# A helical minibinder against an RNA-binding S4 domain protein

A tyrosine on a β-strand, within reach of a leucine-bearing helix, marked the site on this bacterial RNA-binding S4 domain-containing protein. The starting binder laid two helices across it. All structures and binding effects described here were computed, not measured.

Target sequence: MLIEKDLRIDKWLWAVRIFKTRSQATAACRKGRVIIGHLPVKPSRIIKINDVVVVKRPPVNYSYRVKGLLGKRLSARRILEYVENITPAEELQKLAQRDTFFIKRDRGSGRPTKKERRIIDHLTGRTS

Starting binder: QQQQEEEEERERRRMLRIARMVFRRLMRRLARQEPGSPQAEEYEQHMMNLMMIMLQDEAAQQQ

## The target's Leu92 helix and Tyr62 strand

The first candidate combined Met15Lys and Val22Ala, and its predicted affinity rose relative to the starting design. On the binder's first helix, Lys15 kept methionine's packing against the target's Ala89 and Leu92 and added a hydrogen bond to the Thr87 backbone. Lysine offers a greasy stem with a polar tip, which plausibly suited this spot. Ala22 still touched the target's Leu95 and Ala96. Both edits were carried forward, their contributions unseparated.

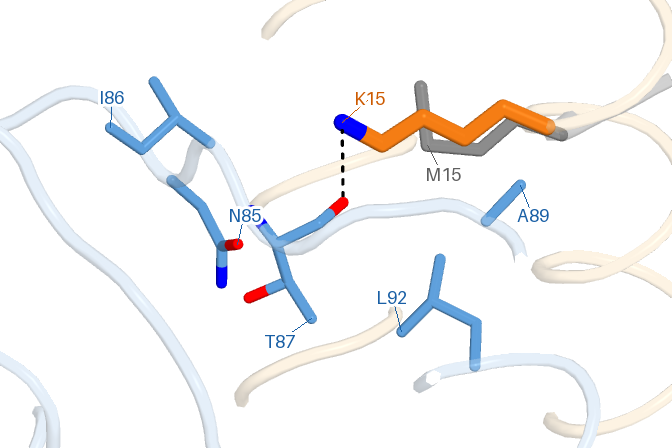
Met15Lys near the target's Thr87, Ala89 and Leu92, with the old side chain gray, the new one orange and target residues blue. In every panel, a dashed line is a polar contact in that particular model; the discussion ignores those that don't recur across predictions.

With Phe23Met and Asn49Lys, the modelled association seemed to hold. Met23 lost phenylalanine's contact with the target's Ile120. On the second helix, Lys49 stayed against the target's Tyr62 but traded hydrogen bonds with Tyr64 and Asn85 for one to the target's Ile18 backbone. The pose shifted, perhaps offsetting the losses, and neither edit was kept.

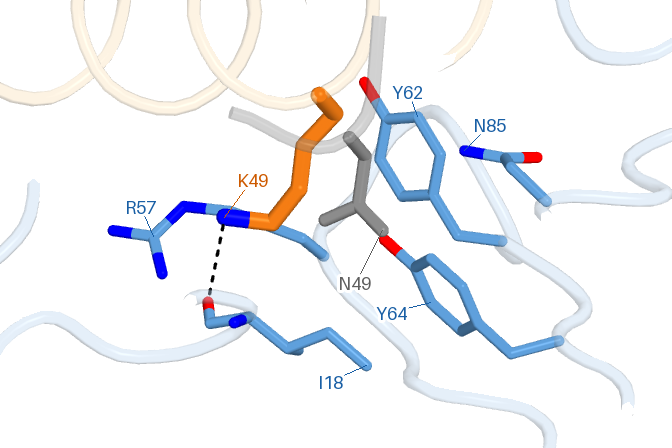
Asn49Lys among the target's Ile18, Tyr62, Tyr64 and Asn85.

In the model, Lys15Glu, Ile53Leu and Leu55Ile appeared to leave the binder far worse at binding. Glu15 lost the target's Thr87 and Leu92, retaining only Ala89. Leu53 kept isoleucine's partners, and Ile55 added the target's Leu80. Glutamate, unable to donate lysine's hydrogen bond, was the likeliest culprit, though it was not tested alone.

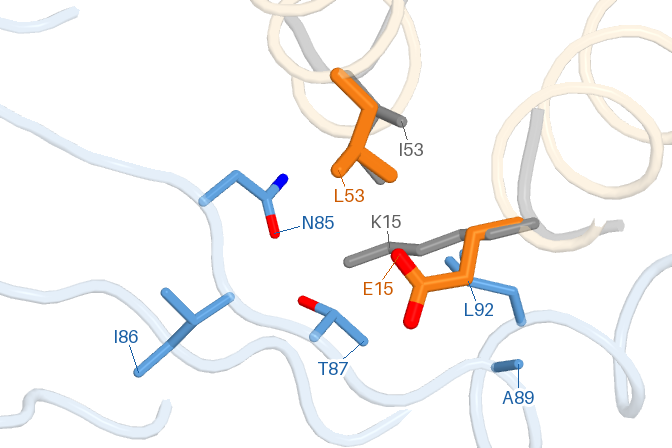
Lys15Glu and Ile53Leu beside the target's Asn85, Thr87, Ala89 and Leu92.

After Phe23Leu, His46Asp and Asn49Gly, the binder was predicted to bind more loosely. Asp46 formed a salt bridge with the target's Arg57 and still hydrogen-bonded to Tyr62, but lost histidine's packing across Arg57, Val60, Tyr62 and Leu95. Gly49 retained only a backbone bond to the target's Asn85, and Leu23 had no steady partner. The new charge pair apparently could not repay the lost packing.

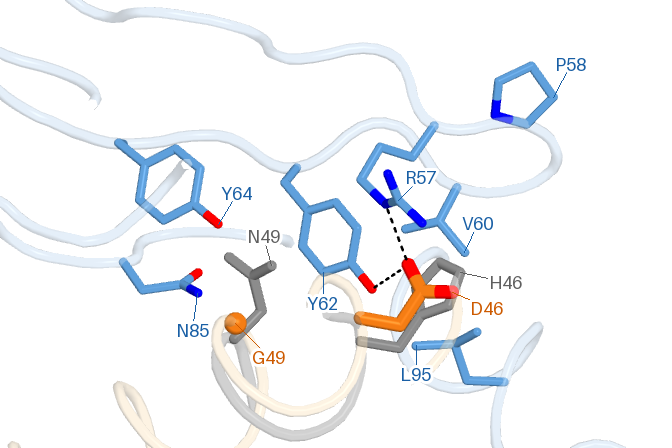
His46Asp and Asn49Gly near the target's Arg57, Tyr62, Asn85 and Leu95.

With Glu44Gln, Met48Arg and Asn49Glu, computed binding came out far weaker than for the best design so far. The binder could not be placed reliably, so its new contacts were unknown. Met48 had rested on the target's Arg17, where an arginine might be repelled, and glutamate could not replace Asn49 as a hydrogen-bond donor, but both explanations were conjecture.

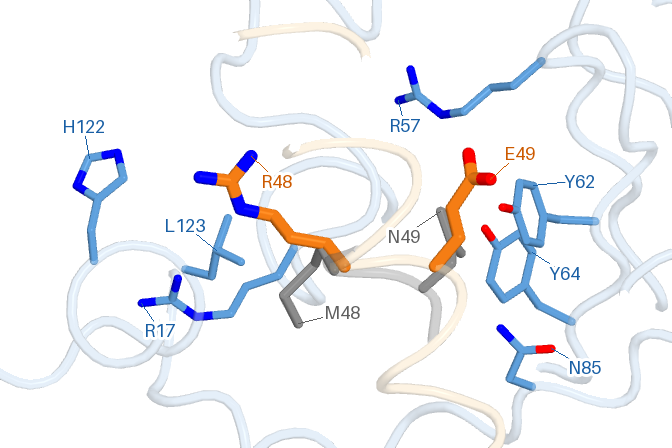
Met48Arg and Asn49Glu, laid onto the earlier design's pose, near the target's Arg17, Tyr62, Tyr64 and Asn85.

When Phe23Tyr, Gln45Gly and Leu50Tyr were introduced, the predicted complex was tighter. Leu50 had touched the target's Leu95, whereas Tyr50 spanned Tyr62, Leu92 and Leu95 and hydrogen-bonded to the Leu92 backbone. Its ring and hydroxyl looked well suited to bridging strand and helix, although no candidate isolated it. Tyr23 moved from the target's Ile120 to Leu123, and Gly45 gave up a hydrogen bond to Arg57. The binder's Arg14 also gained a salt bridge with the target's Glu90. All three edits were retained in the best design so far.

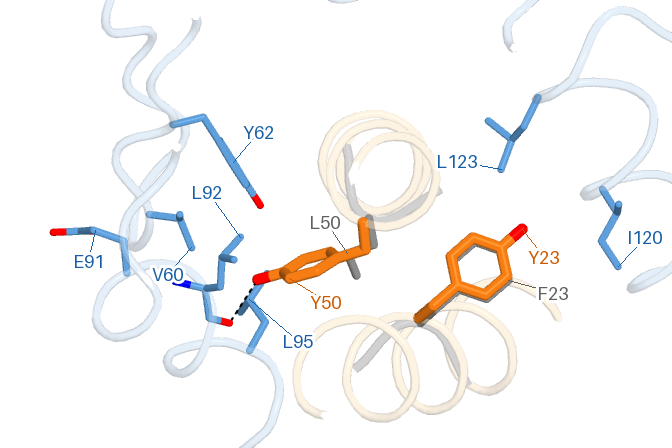
Leu50Tyr and Phe23Tyr with the target's Tyr62, Leu92, Leu95, Ile120 and Leu123.

## The target's Asp99 loop and nearby helices

The next candidate, Arg29Leu with Ala59Glu, neither raised nor lowered the predicted affinity. Leu29 lost arginine's salt bridge to the target's Asp99, while Glu59, like alanine, only grazed Leu80. The bridge seemed dispensable, as charge pairs competing with water often are. The edits were dropped.

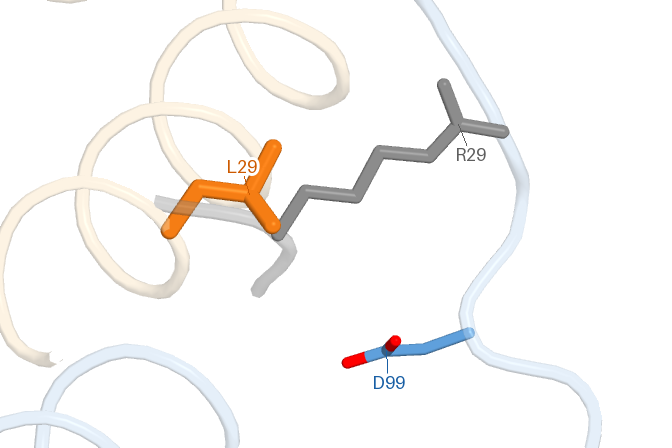
Arg29Leu beside the target's Asp99.

With Arg14Tyr, Met27Phe and Met51Tyr, the computed association seemed unchanged. Tyr14 exchanged the salt bridge with the target's Glu90 for a hydrogen bond to Gln93. Phe27 stayed on the target's Glu116 but swapped Ile120 for Ile119, and Tyr51 settled against Ala76 and Thr124. The rings found partners without any evident net gain and were not kept.

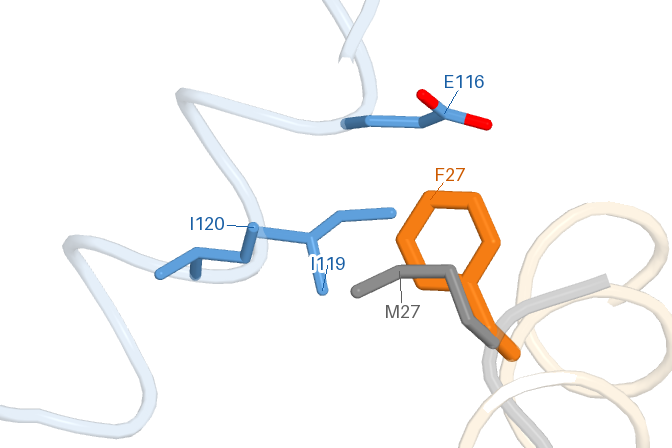
Met27Phe against the target's Glu116, Ile119 and Ile120.

Glu11Phe, Arg25Thr and Ile53Met appeared to make a poorer binder in this model. Arg25 had hydrogen-bonded to the backbone of the target's Ala96 and Gln97, whereas the shorter threonine merely touched Asp99. Phe11 found no lasting partner, and the binder's Arg14 lost the target's Ala89 and Glu90. Met53 kept isoleucine's partners, though its different shape may also have mattered.

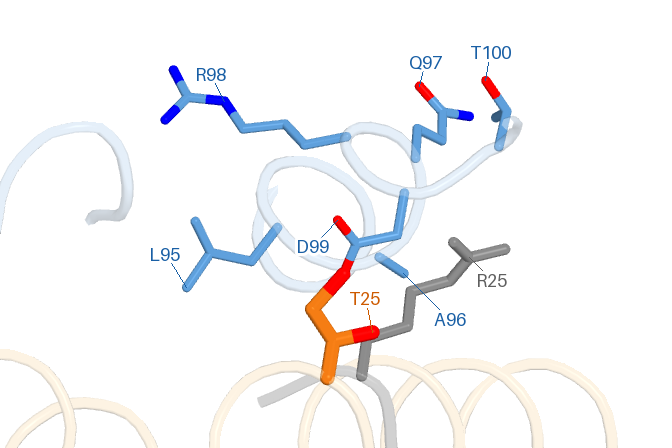
Arg25Thr near the target's Ala96, Gln97 and Asp99.

After Arg29Ala, Ala31His and Met47Ala, the binder was expected to bind as before. Ala29 touched the target's Phe102 instead of Asp99, His31 lost a backbone hydrogen bond to Lys115, and Ala47 no longer reached Leu123. These contacts probably contributed little, and the candidate was set aside.

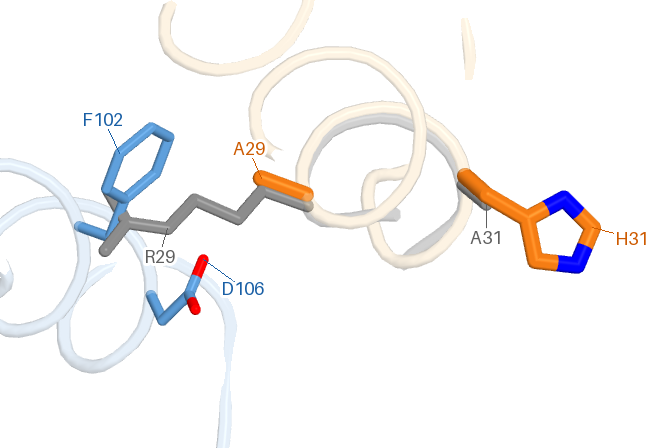
Ala31His and Arg29Ala, with the old binder laid onto the new pose, near the target's Phe102 and Asp106.

## The target's Asn85, Leu92 and Leu95

With Leu30Ile and Ile53Gln, predicted binding came out much weaker. Ile30 lost leucine's contact with the target's Ile119. Gln53 still touched the target's Leu92 but left Asn85, and the binder's Asn49 exchanged its side-chain bond to Asn85 for a backbone one. A polar amide may have fitted poorly where isoleucine had packed, though either edit could have been responsible.

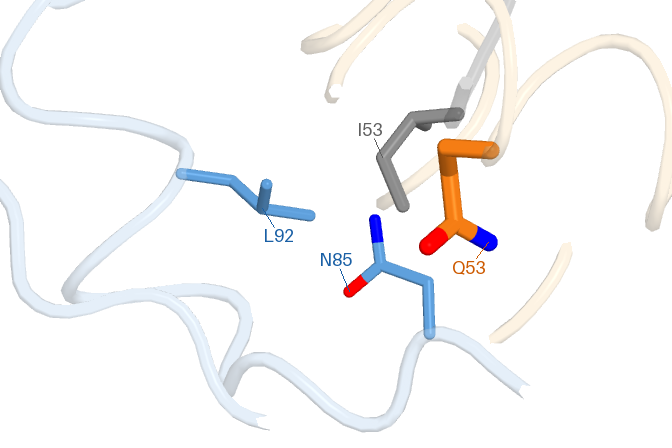
Ile53Gln beside the target's Asn85 and Leu92.

Once Met21Ser and Leu26His were introduced, the modelled complex was far weaker. Ser21 no longer reached the target's Ala96, and His26 set a polar ring against Leu95 where leucine had been. The binder's Ala22 lost both those target residues, and Tyr50 lost its bond to the Leu92 backbone. Together the edits seemed to unsettle the whole hydrophobic patch.

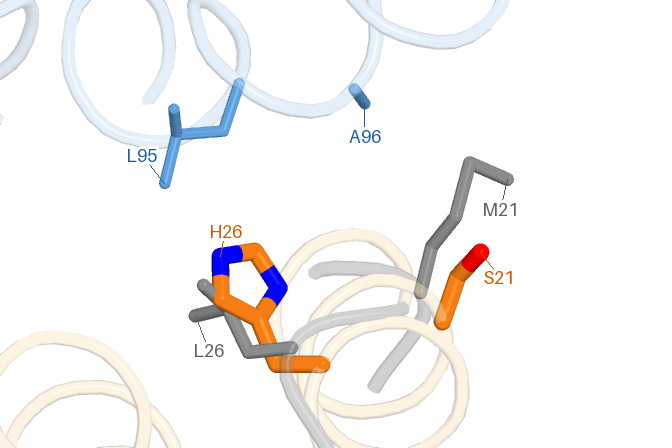
Leu26His and Met21Ser by the target's Leu95 and Ala96.

Arg25His with Ala31Met left the predicted affinity level with the best design so far. His25 lost the bonds to the target's Ala96 and Gln97 backbone, while Met31 kept the backbone bond to Lys115 and added packing on Glu116. Unless Met31 compensated, Arg25 was replaceable, which cautioned against blaming the earlier threonine alone. Neither edit was adopted.

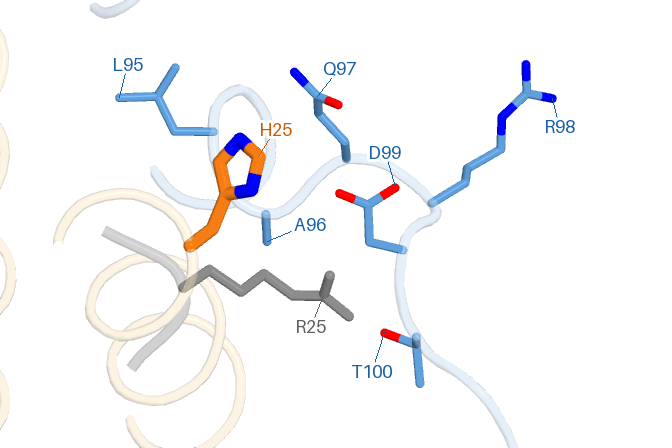
Arg25His near the target's Leu95, Ala96, Gln97 and Asp99.

With Ala22Gly and Arg29Leu, the association again seemed to hold in the model. Gly22 only brushed the target's Leu95 and Ala96, and Leu29 again gave up Asp99. Position 22 apparently needed little bulk, but with no gain, alanine and arginine stayed.

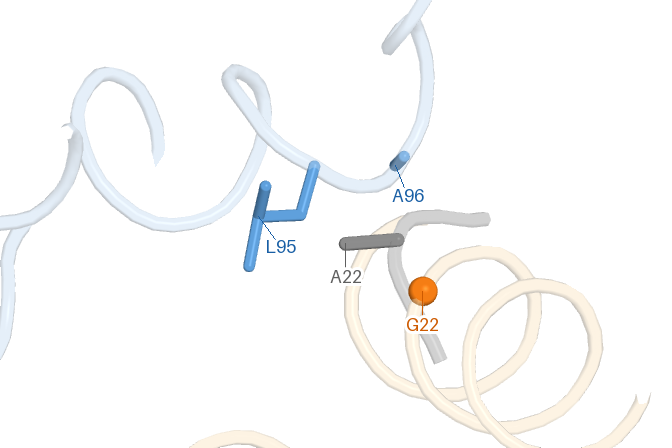
Ala22Gly facing the target's Leu95 and Ala96.

## The target's Tyr62 and the Asn85–Ala89 stretch

In this model, Ile18Ala, Tyr23Asp and His46Lys appeared to leave the binder much less able to bind. Lys46 reached the target's Pro58 backbone but lost histidine's hydrogen bond to Tyr62 and its contact with Leu95. Ala18 lost the target's Ala89, and Asp23 lost Leu123. The backbone-directed bonds from the binder's Lys15 and Tyr50 also disappeared, suggesting that the damage spread beyond the edited positions.

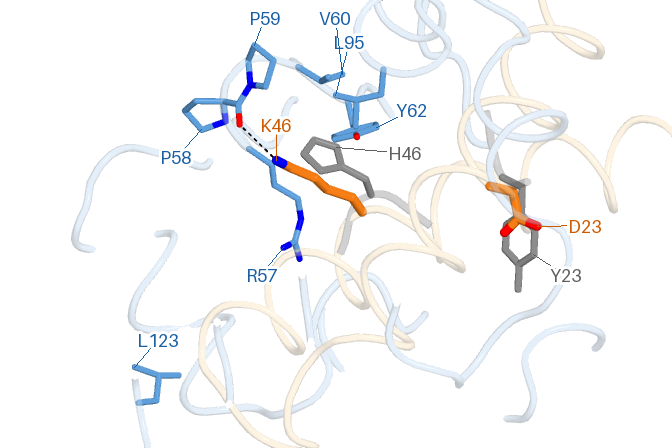
His46Lys and Tyr23Asp with the target's Arg57, Pro58, Tyr62, Leu95 and Leu123.

After Lys15Tyr, His46Ile and Gln56Val, the binder was predicted to bind far more loosely. Tyr15 preserved the bond to the target's Thr87 but lost Pro88. Ile46 lost the target's Leu95 and could not hydrogen-bond to Tyr62, while Val56 left Glu84 and Asn85 for Leu80. The pose shifted, possibly because those two polar anchors had held the second helix in register.

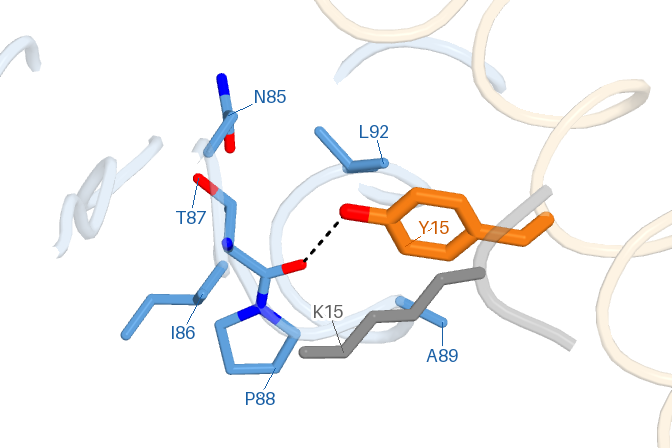
Lys15Tyr near the target's Thr87, Pro88, Ala89 and Leu92.

With Glu5Gln, Arg32Ala and Asn49Ser, computed binding came out about equal to the best design so far. Ser49 preserved packing on the target's Tyr62 and the hydrogen bond to Tyr64, and bonded to Asn85 through backbone instead. Positions 5 and 32 made little or no contact before or after. Serine seemed an adequate substitute, but the edits were not carried forward.

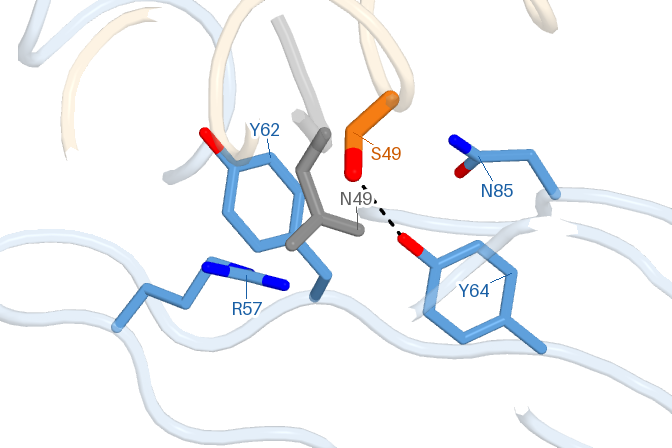
Asn49Ser among the target's Tyr62, Tyr64 and Asn85.

When Asn49Ser, Ile53Val and Ala59Glu were introduced, the predicted complex was no different. Ser49 behaved as before, Val53 kept isoleucine's contacts with the target's Asn85 and Leu92, and Glu59 settled on Leu80. Valine shares isoleucine's β-branch, which may explain why it was tolerated. These edits were also left out.

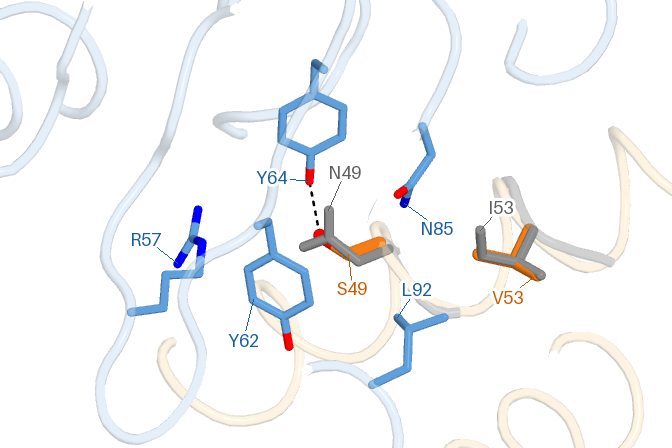
Asn49Ser and Ile53Val near the target's Tyr62, Tyr64, Asn85 and Leu92.

## What the target wants from a binder

The best design overall carried Met15Lys, Val22Ala, Phe23Tyr, Gln45Gly and Leu50Tyr. It was predicted to bind better than the starting design, with a confidently modelled interface.

Final binder: QQQQEEEEERERRRKLRIARMAYRRLMRRLARQEPGSPQAEEYEGHMMNYMMIMLQDEAAQQQ

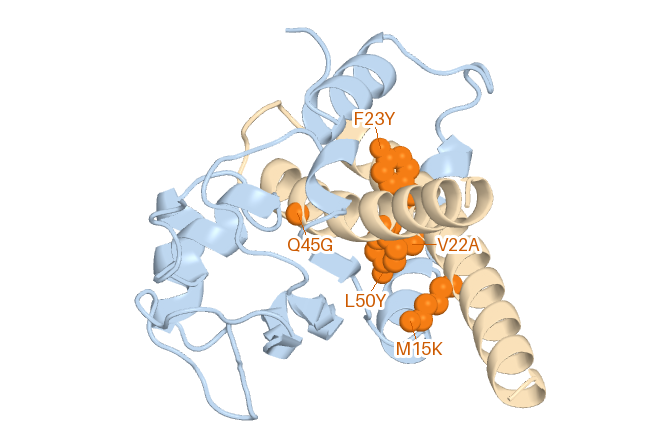
The final complex, with the target pale blue, the binder pale orange and side chains that differ from the start as orange spheres.

Because edits always came in groups, the preferences at single positions remained inferences. The predictions favored nonpolar cover for the target's Leu92, Leu95 and Ala96, supplied by the binder's Ile18, Met21, Leu26 and a small residue at 22. Binder position 53 did best with isoleucine or valine; leucine, methionine and glutamine appeared only in candidates predicted to be weaker.

Around that patch, the predictions favored binder side chains that both packed and hydrogen-bonded: Lys15 at the target's Thr87, Tyr50 between Tyr62 and Leu92, His46 at Tyr62, and Gln56 at Asn85. Every candidate replacing His46 lost contact with the target's Leu95 and fared worse. Asparagine or serine suited binder position 49, facing the target's Tyr64.

The binder's salt bridges from Arg14 and Arg29 looked optional. The computed results argued chiefly against polar residues on the hydrophobic patch, acidic residues at binder positions 15, 46 and 49, and trading close packing for a new charge pair.